Substitutions in a nanobody directed at a CGNR zinc finger protein

The target is a zinc finger CGNR domain-containing protein from Pseudonocardiaceae.

Target sequence: MPEPLPVELMNTVRPDGDVLDDAWLHAADLPGPVDLGQLRDLRRALRRLAADATEDPRAPVDPMSRPAALAVLNVLAEQAQARLIWPDGGPPERTLHGPAAGVIATMGLELLAGAERRRLRACLAPNCVLYFVKEHTRREWCSPSCGNRARVARHYQRHRQD

Starting nanobody, numbered sequentially along the chain: DVQLVESGGGLVQPGGSLRLSCAASGFISSILALGWFRQAPGKEREFIGSIRVPKGDITYAVSEKGRFTISRDNSKNTLYLQMNSLRPEDTAVYYCAAFARDGRLMDKYWGQGTLVTVSS

The predicted pose of the binder on its target:
Amino acid sequence: MPEPLPVELMNTVRPDGDVLDDAWLHAADLPGPVDLGQLRDLRRALRRLAADATEDPRAPVDPMSRPAALAVLNVLAEQAQARLIWPDGGPPERTLHGPAAGVIATMGLELLAGAERRRLRACLAPNCVLYFVKEHTRREWCSPSCGNRARVARHYQRHRQD
Amino acid sequence: DVQLVESGGGLVQPGGSLRLSCAASGFISSILALGWFRQAPGKEREFIGSIRVPKGDITYAVSEKGRFTISRDNSKNTLYLQMNSLRPEDTAVYYCAAFARDGRLMDKYWGQGTLVTVSS
Repeated sequence: MPEPLPVELMNTVRPDGDVLDDAWLHAADLPGPVDLGQLRDLRRALRRLAADATEDPRAPVDPMSRPAALAVLNVLAEQAQARLIWPDGGPPERTLHGPAAGVIATMGLELLAGAERRRLRACLAPNCVLYFVKEHTRREWCSPSCGNRARVARHYQRHRQD
Repeated sequence: DVQLVESGGGLVQPGGSLRLSCAASGFISSILALGWFRQAPGKEREFIGSIRVPKGDITYAVSEKGRFTISRDNSKNTLYLQMNSLRPEDTAVYYCAAFARDGRLMDKYWGQGTLVTVSS
């Protein structure tokens, strides 16, 4: 299961650089029209707010004030509109319409405002900068690779002689 | 785990054509998109274009001027780059890339590259 789109966008910031570019955008198949500049602004705001939501102890990659991040998130979220559709014979469904930045901003707003916020985590493996949604109580890392790195690092720390 | 092997590079005269191939293997079912990049000496790696695997649609970099065509052979898991009207500034190492989901994260996997030299 992939991470929610707001978290996938946050995770285009990697330890070795920024992967948010036209190639990533094509592969991600985002909803609605794409503006790379708006997505970068949104990513910065989401990461700032995720740092508060997770009590992230890591140094910020792209610093920003909480009020500025809220303003960016809320302005971009206003670009999407929720619509209710009700197919014959099926349950009603909320859909989001608008630019990709607006749709993803609304999804991020819902993540941060809702119960899922409690499951959002910063990945504290050595040198990691990613976030993830903890889908079960045993998950501590964004990936198995990060888990291995963290376990190896803890082992060396415990067996280091001074 | 996705592996990519490029081939078809070489020396070509200006105005010539060349077709590059990229064979994908490993966890192919995890591939979301396949693309081409290039890196000229002293420059950053540059996106050329990509194809989405499930949908089959293709996009090219904004800077692409229509001399290059991307295609894919689904039965052989092979990506192609047809390059026409080649110029000396097209000299670069050409890389195949796969965007694949490893667990929850979409990662980029690279081939080793194939050198294209355009000179008279």

All structures and effects on binding described here are computed rather than measured.

The first candidate carries L34M in CDR1 and outperforms the starting design in silico. Neither side chain makes a steady contact with the target, so the benefit is probably indirect. Elsewhere, binder F99 gains packing against target W24 and binder D102 gains hydrogen bonds to target S143 and S145, while binder R52 loses one to the backbone of target H26. L34M is carried forward.

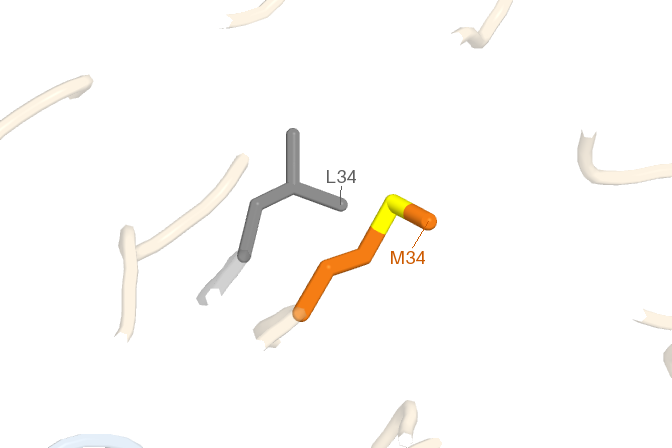
L34M, with no target residue near enough to draw; close-ups show the old side chain in gray, the new one in orange and target residues in blue. Throughout, dashed lines are the polar contacts of just the one model drawn; the text follows the consensus of the predictions, so the two can differ.

With R104E in CDR3, predicted affinity decreases sharply from that of the best design so far. Arginine lies against target M1, P2 and E3 and forms a salt bridge with E135. Glutamate pairs with target R139 instead, but sits near the acidic E3 and E135, and this repulsion, together with lost packing, probably outweighs the new pairing. The binder keeps R104.

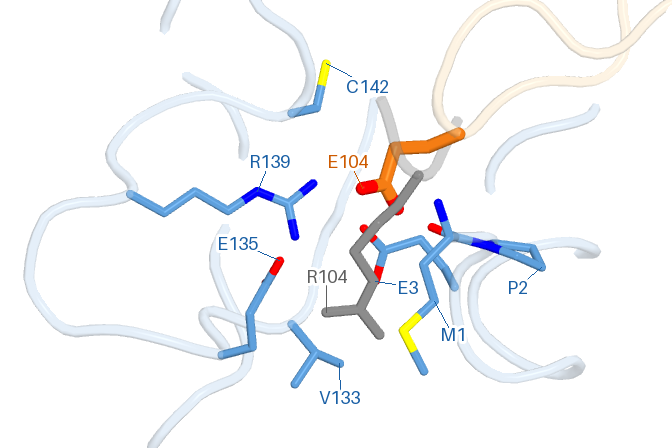
R104E with target M1, P2, E3, E135 and R139.

Combining S50R and R52K in CDR2 has a strongly negative predicted effect. Binder S50 hydrogen-bonds to target H26, while binder R52 rests against that histidine and pairs with target D29. The candidate cannot be placed reliably on the target, so no new contacts are available to explain the result, and neither substitution is kept.

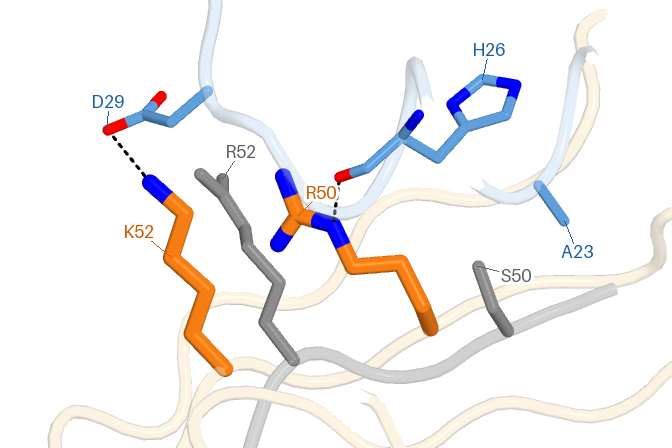
S50R and R52K with target A23, H26 and D29.

A candidate pairing T59F in CDR2 with M106R in CDR3 greatly underperforms in silico and is set aside. Binder F59 adds contact with target D22. At position 106, methionine packs against target W24, A27 and A28, whereas arginine gives up the packing on the first two and forms a salt bridge with target E8. A charge may suit this nonpolar patch poorly, although the two substitutions cannot be judged separately.

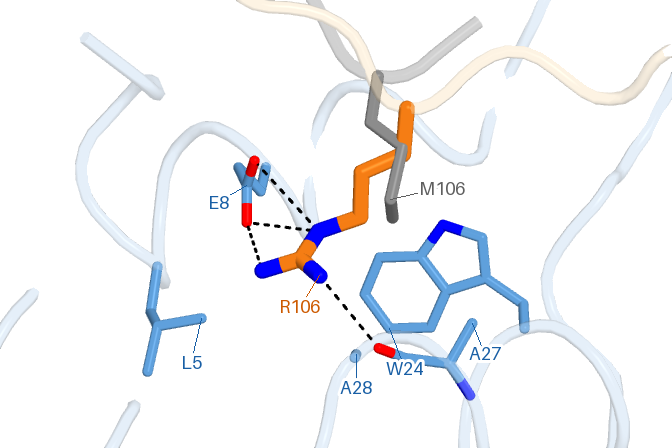
M106R with target E8, W24, A27 and A28.

For F99M in CDR3, computed binding goes up. Methionine retains the phenylalanine's contacts with target W24 and A27 and loses the one with A23. The contacts alone do not explain the gain, though a flexible side chain may fit here more easily than a rigid ring. F99M joins L34M in the best design so far.

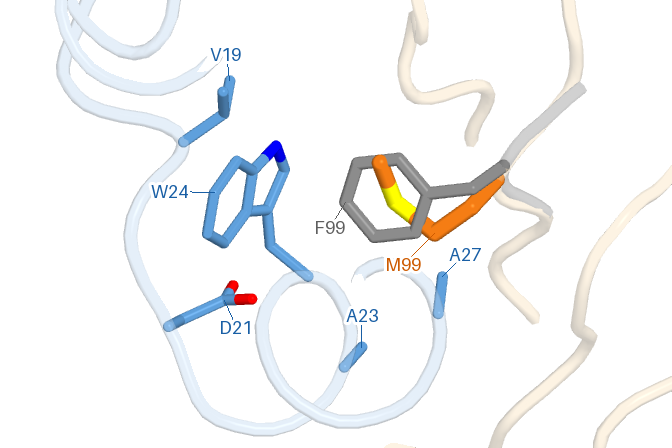
F99M with target A23, W24 and A27.

R101Y, also in CDR3, gives lower predicted affinity. Tyrosine still touches target P2, but offers target E8 a hydrogen bond and packing in place of a salt bridge, and binder D102 loses hydrogen bonds to target S143 and S145. A positive charge appears to be the better partner for the glutamate, and R101 stays.

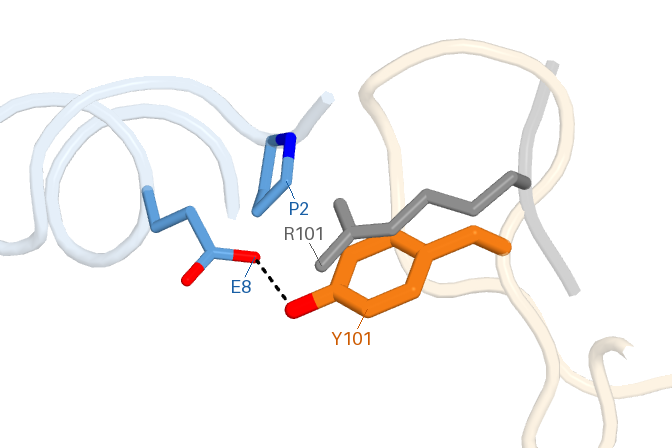
R101Y with target P2 and E8.

When I51Y in CDR2 accompanies K108Y in CDR3, computed binding goes down steeply. Binder position 51 only grazes target H26 with either side chain. Binder Y108 packs against target V19 and A23, but reduces the lysine's salt bridge with target D21 to a hydrogen bond. Either the lost charge or the added bulk at position 51 could be responsible, and both substitutions are dropped.

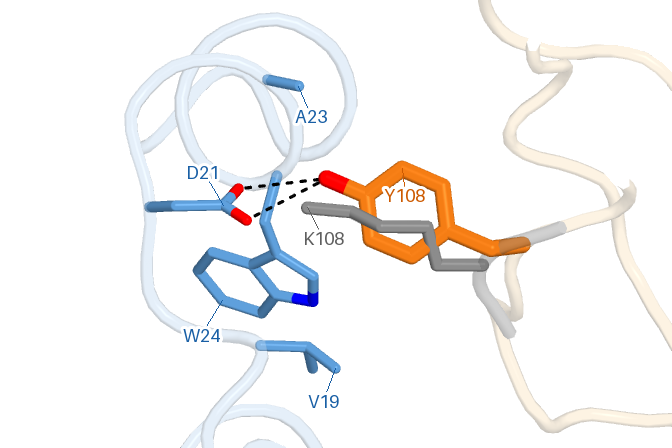
K108Y with target V19, D21 and A23.

D102E in CDR3 leaves predicted affinity essentially unchanged and is not adopted. Aspartate hydrogen-bonds to target S143 and S145, whereas the longer glutamate finds no lasting partner. Binder R104 also loses packing on the target's first three residues, while binder M99 gains contact with target A23. The contacts do not explain why these losses cost so little.

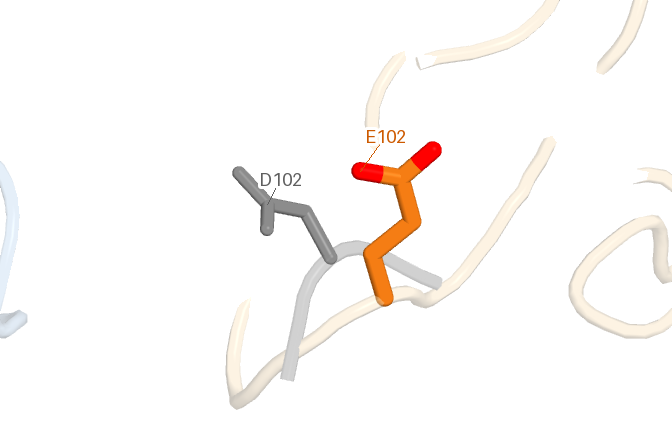
D102E, with the old binder overlaid on the new pose and no target residue in range.

The predicted effect of D57L in CDR2 is strongly negative, so D57 remains. The aspartate side chain hydrogen-bonds to target H26, whereas leucine can do so only through its backbone. This suggests that a polar or acidic side chain matters beside the histidine.

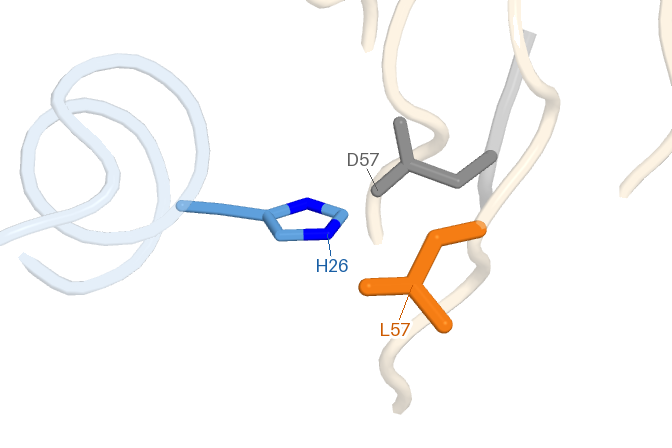
D57L with target H26.

The candidate with P54R in CDR2 and K108R in CDR3 outperforms the best design so far in silico. Binder position 54 has no persistent target contact before or after. Binder R108 preserves the salt bridge with target D21 and also reaches target V19, packing against it and hydrogen-bonding to its backbone. The broader guanidinium group plausibly helps, but an indirect contribution from P54R cannot be excluded. Both are carried forward.

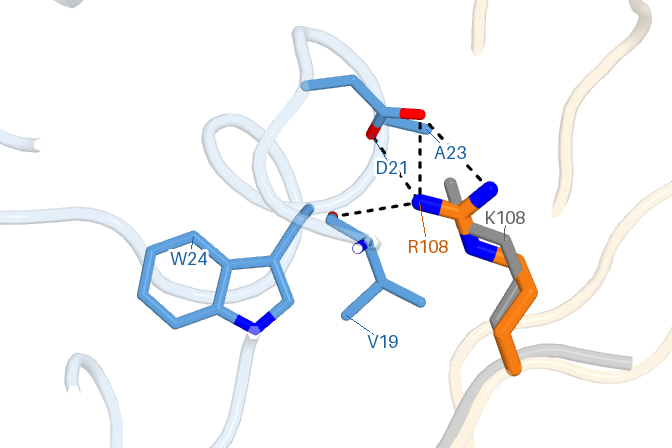
K108R with target V19 and D21.

Predicted affinity is much lower with S50T in CDR2 and R101N in CDR3, and the pair is discarded. Threonine keeps the hydrogen bond to target H26 and adds packing there and on A23. The short, neutral asparagine loses the salt bridge to target E8 and scarcely reaches P2. That loss would agree with the R101Y result, although crowding by the threonine may also contribute.

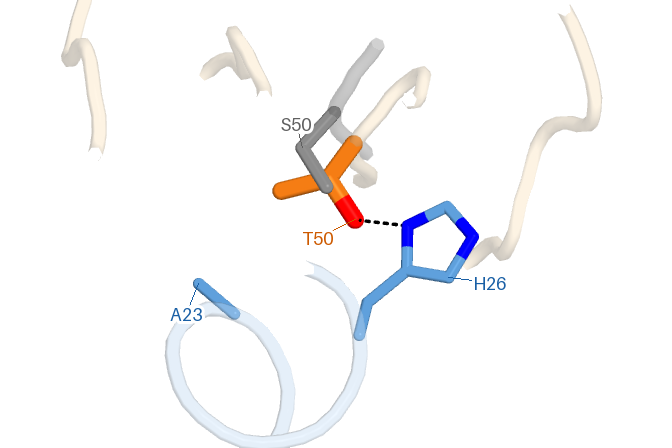
S50T with target A23 and H26.

With A33I in CDR1, computed binding stays about level. Alanine touches target A27, and isoleucine extends this contact to A23 and H26. There appears to be room for a larger side chain but little to gain from filling it, and alanine is retained.

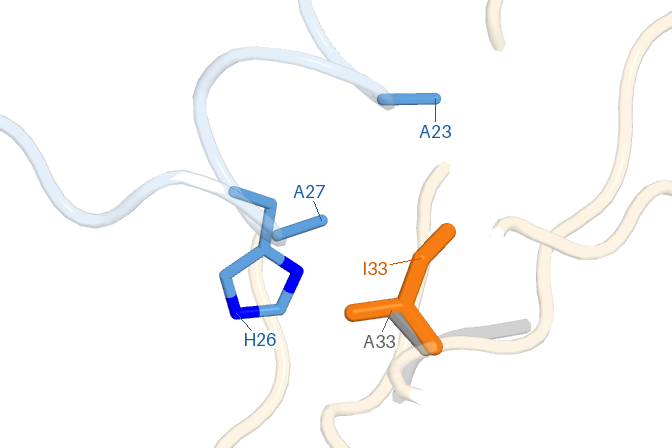
A33I with target A23, H26 and A27.

R104K in CDR3 has a roughly neutral predicted effect and is not taken up. Lysine gives up the arginine's hydrogen bonds to the target backbone and its salt bridge with target E3, yet still packs along M1, P2 and E3 and pairs with E135. Read alongside R104E, this suggests that positive charge and reach matter more here than the hydrogen bonds.

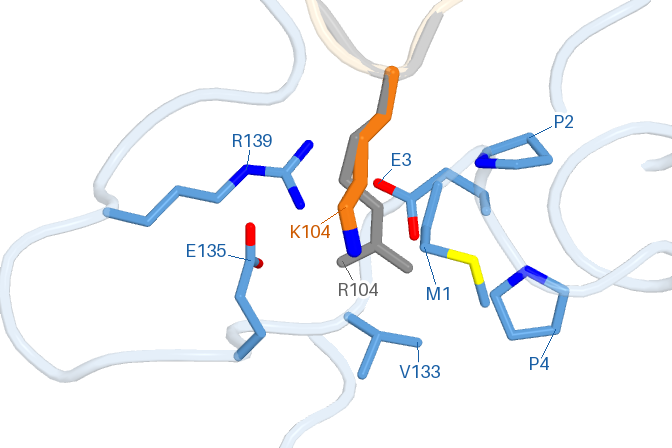
R104K with target M1, P2, E3, V133 and E135.

The R108F candidate, altered in CDR3, underperforms in silico. Phenylalanine lies against target V19, A23 and W24, but can make neither the salt bridge to D21 nor the hydrogen bond to the V19 backbone. Nonpolar contact seems an inadequate replacement for these interactions, so the binder keeps R108.

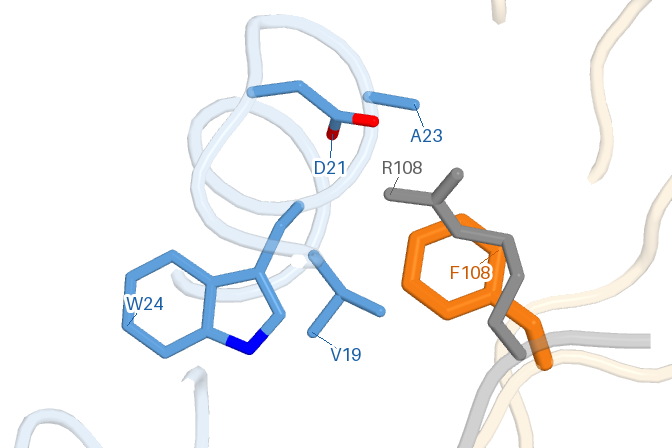
R108F with target V19, D21, A23 and W24.

On introducing D102I in CDR3, predicted affinity decreases. Isoleucine loses the hydrogen bonds to target S143 and S145, and binder R104 loses packing on target M1 and P2. Because glutamate loses similar contacts without penalty, the cost may come from replacing an acidic group with a hydrophobic one. Aspartate is retained.

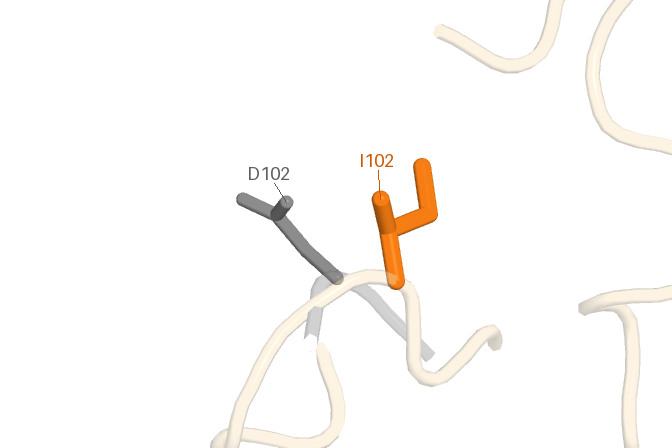
D102I, with the old binder superposed on the new pose and no target residue close enough to show.

Together, R52Y in CDR2 and L105H in CDR3 have a large negative predicted effect. Tyrosine stays against target H26 but forfeits the salt bridge to D29. Histidine keeps the leucine's contacts with target L130 and S143, loses R14 and gains a hydrogen bond to the C142 backbone. The missing charge pair is one plausible cause, but neither substitution is tested alone, and neither is kept.

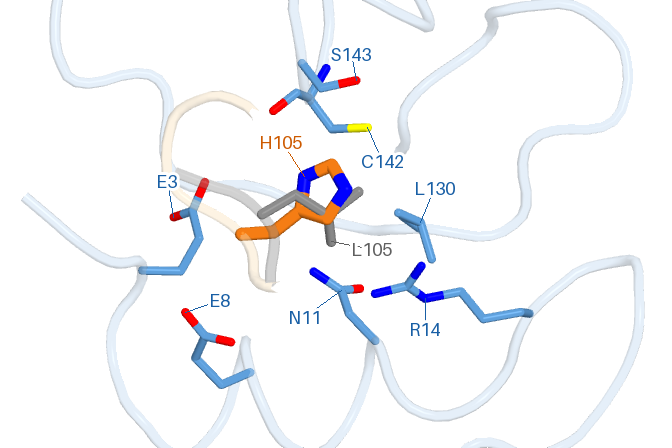
L105H with target R14, L130, C142 and S143.

D102L in CDR3 makes computed binding go down and is rejected. Like isoleucine, leucine cannot replace the hydrogen bonds to target S143 and S145, and binder R104 again loses contacts, here with target P2 and E135. New packing of binder L105 on target N11 apparently does not compensate, which supports a preference for an acidic side chain at position 102.

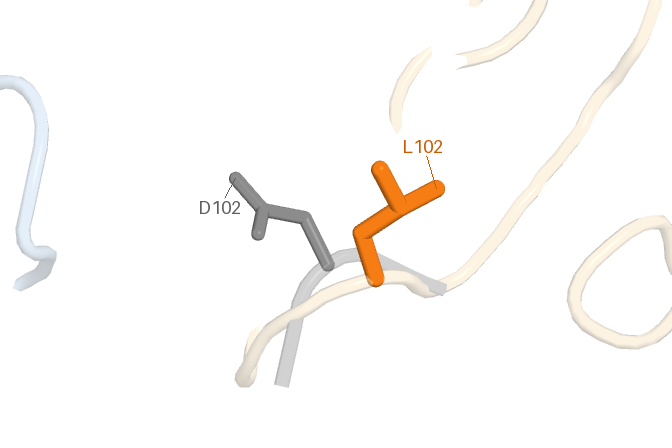
D102L, with the old binder laid over the new pose and no target residue near enough to appear.

The best design overall carries L34M, P54R, F99M and K108R. Its predicted affinity is much higher than that of the starting nanobody, and its interface is modelled with confidence.

Final sequence: DVQLVESGGGLVQPGGSLRLSCAASGFISSILAMGWFRQAPGKEREFIGSIRVRKGDITYAVSEKGRFTISRDNSKNTLYLQMNSLRPEDTAVYYCAAMARDGRLMDRYWGQGTLVTVSS

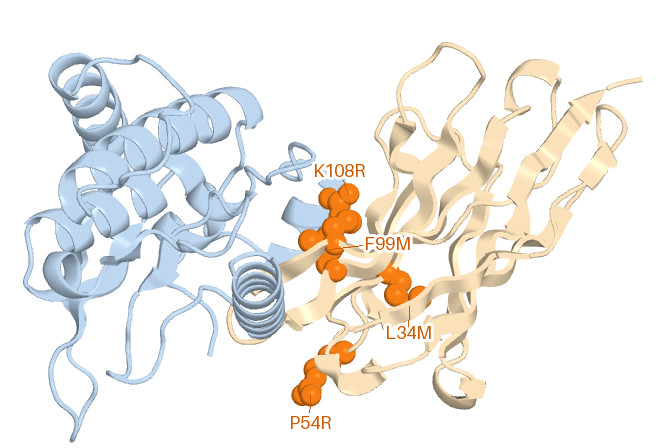
The whole final complex, with the target in pale blue, the binder in pale orange and side chains that differ from the start as orange spheres.

The predictions favor a binder that meets this target's acidic residues with long, positively charged side chains. In CDR3, these are R101 for target E8, arginine or lysine at 104 for target E135, and R108 for target D21. In CDR2, R52 and K55 pair with target D29, while the small polar S50 and D57 hydrogen-bond to target H26. Nonpolar contact comes from binder M99 and M106 on target W24 and A27, supported by framework F37 and F47 on target A23. Methionine is also favored over leucine at binder position 34, despite making no steady contact.

The changes to avoid, on these predictions, are reversing the charge at binder position 104, exchanging the charge at 101 or 108 for an aromatic ring, and placing aliphatic side chains at 57 or 102, where acidic ones fare better. Extra packing brings no clear predicted gain at position 33, and at 101 and 108 it does not appear to make up for a lost salt bridge.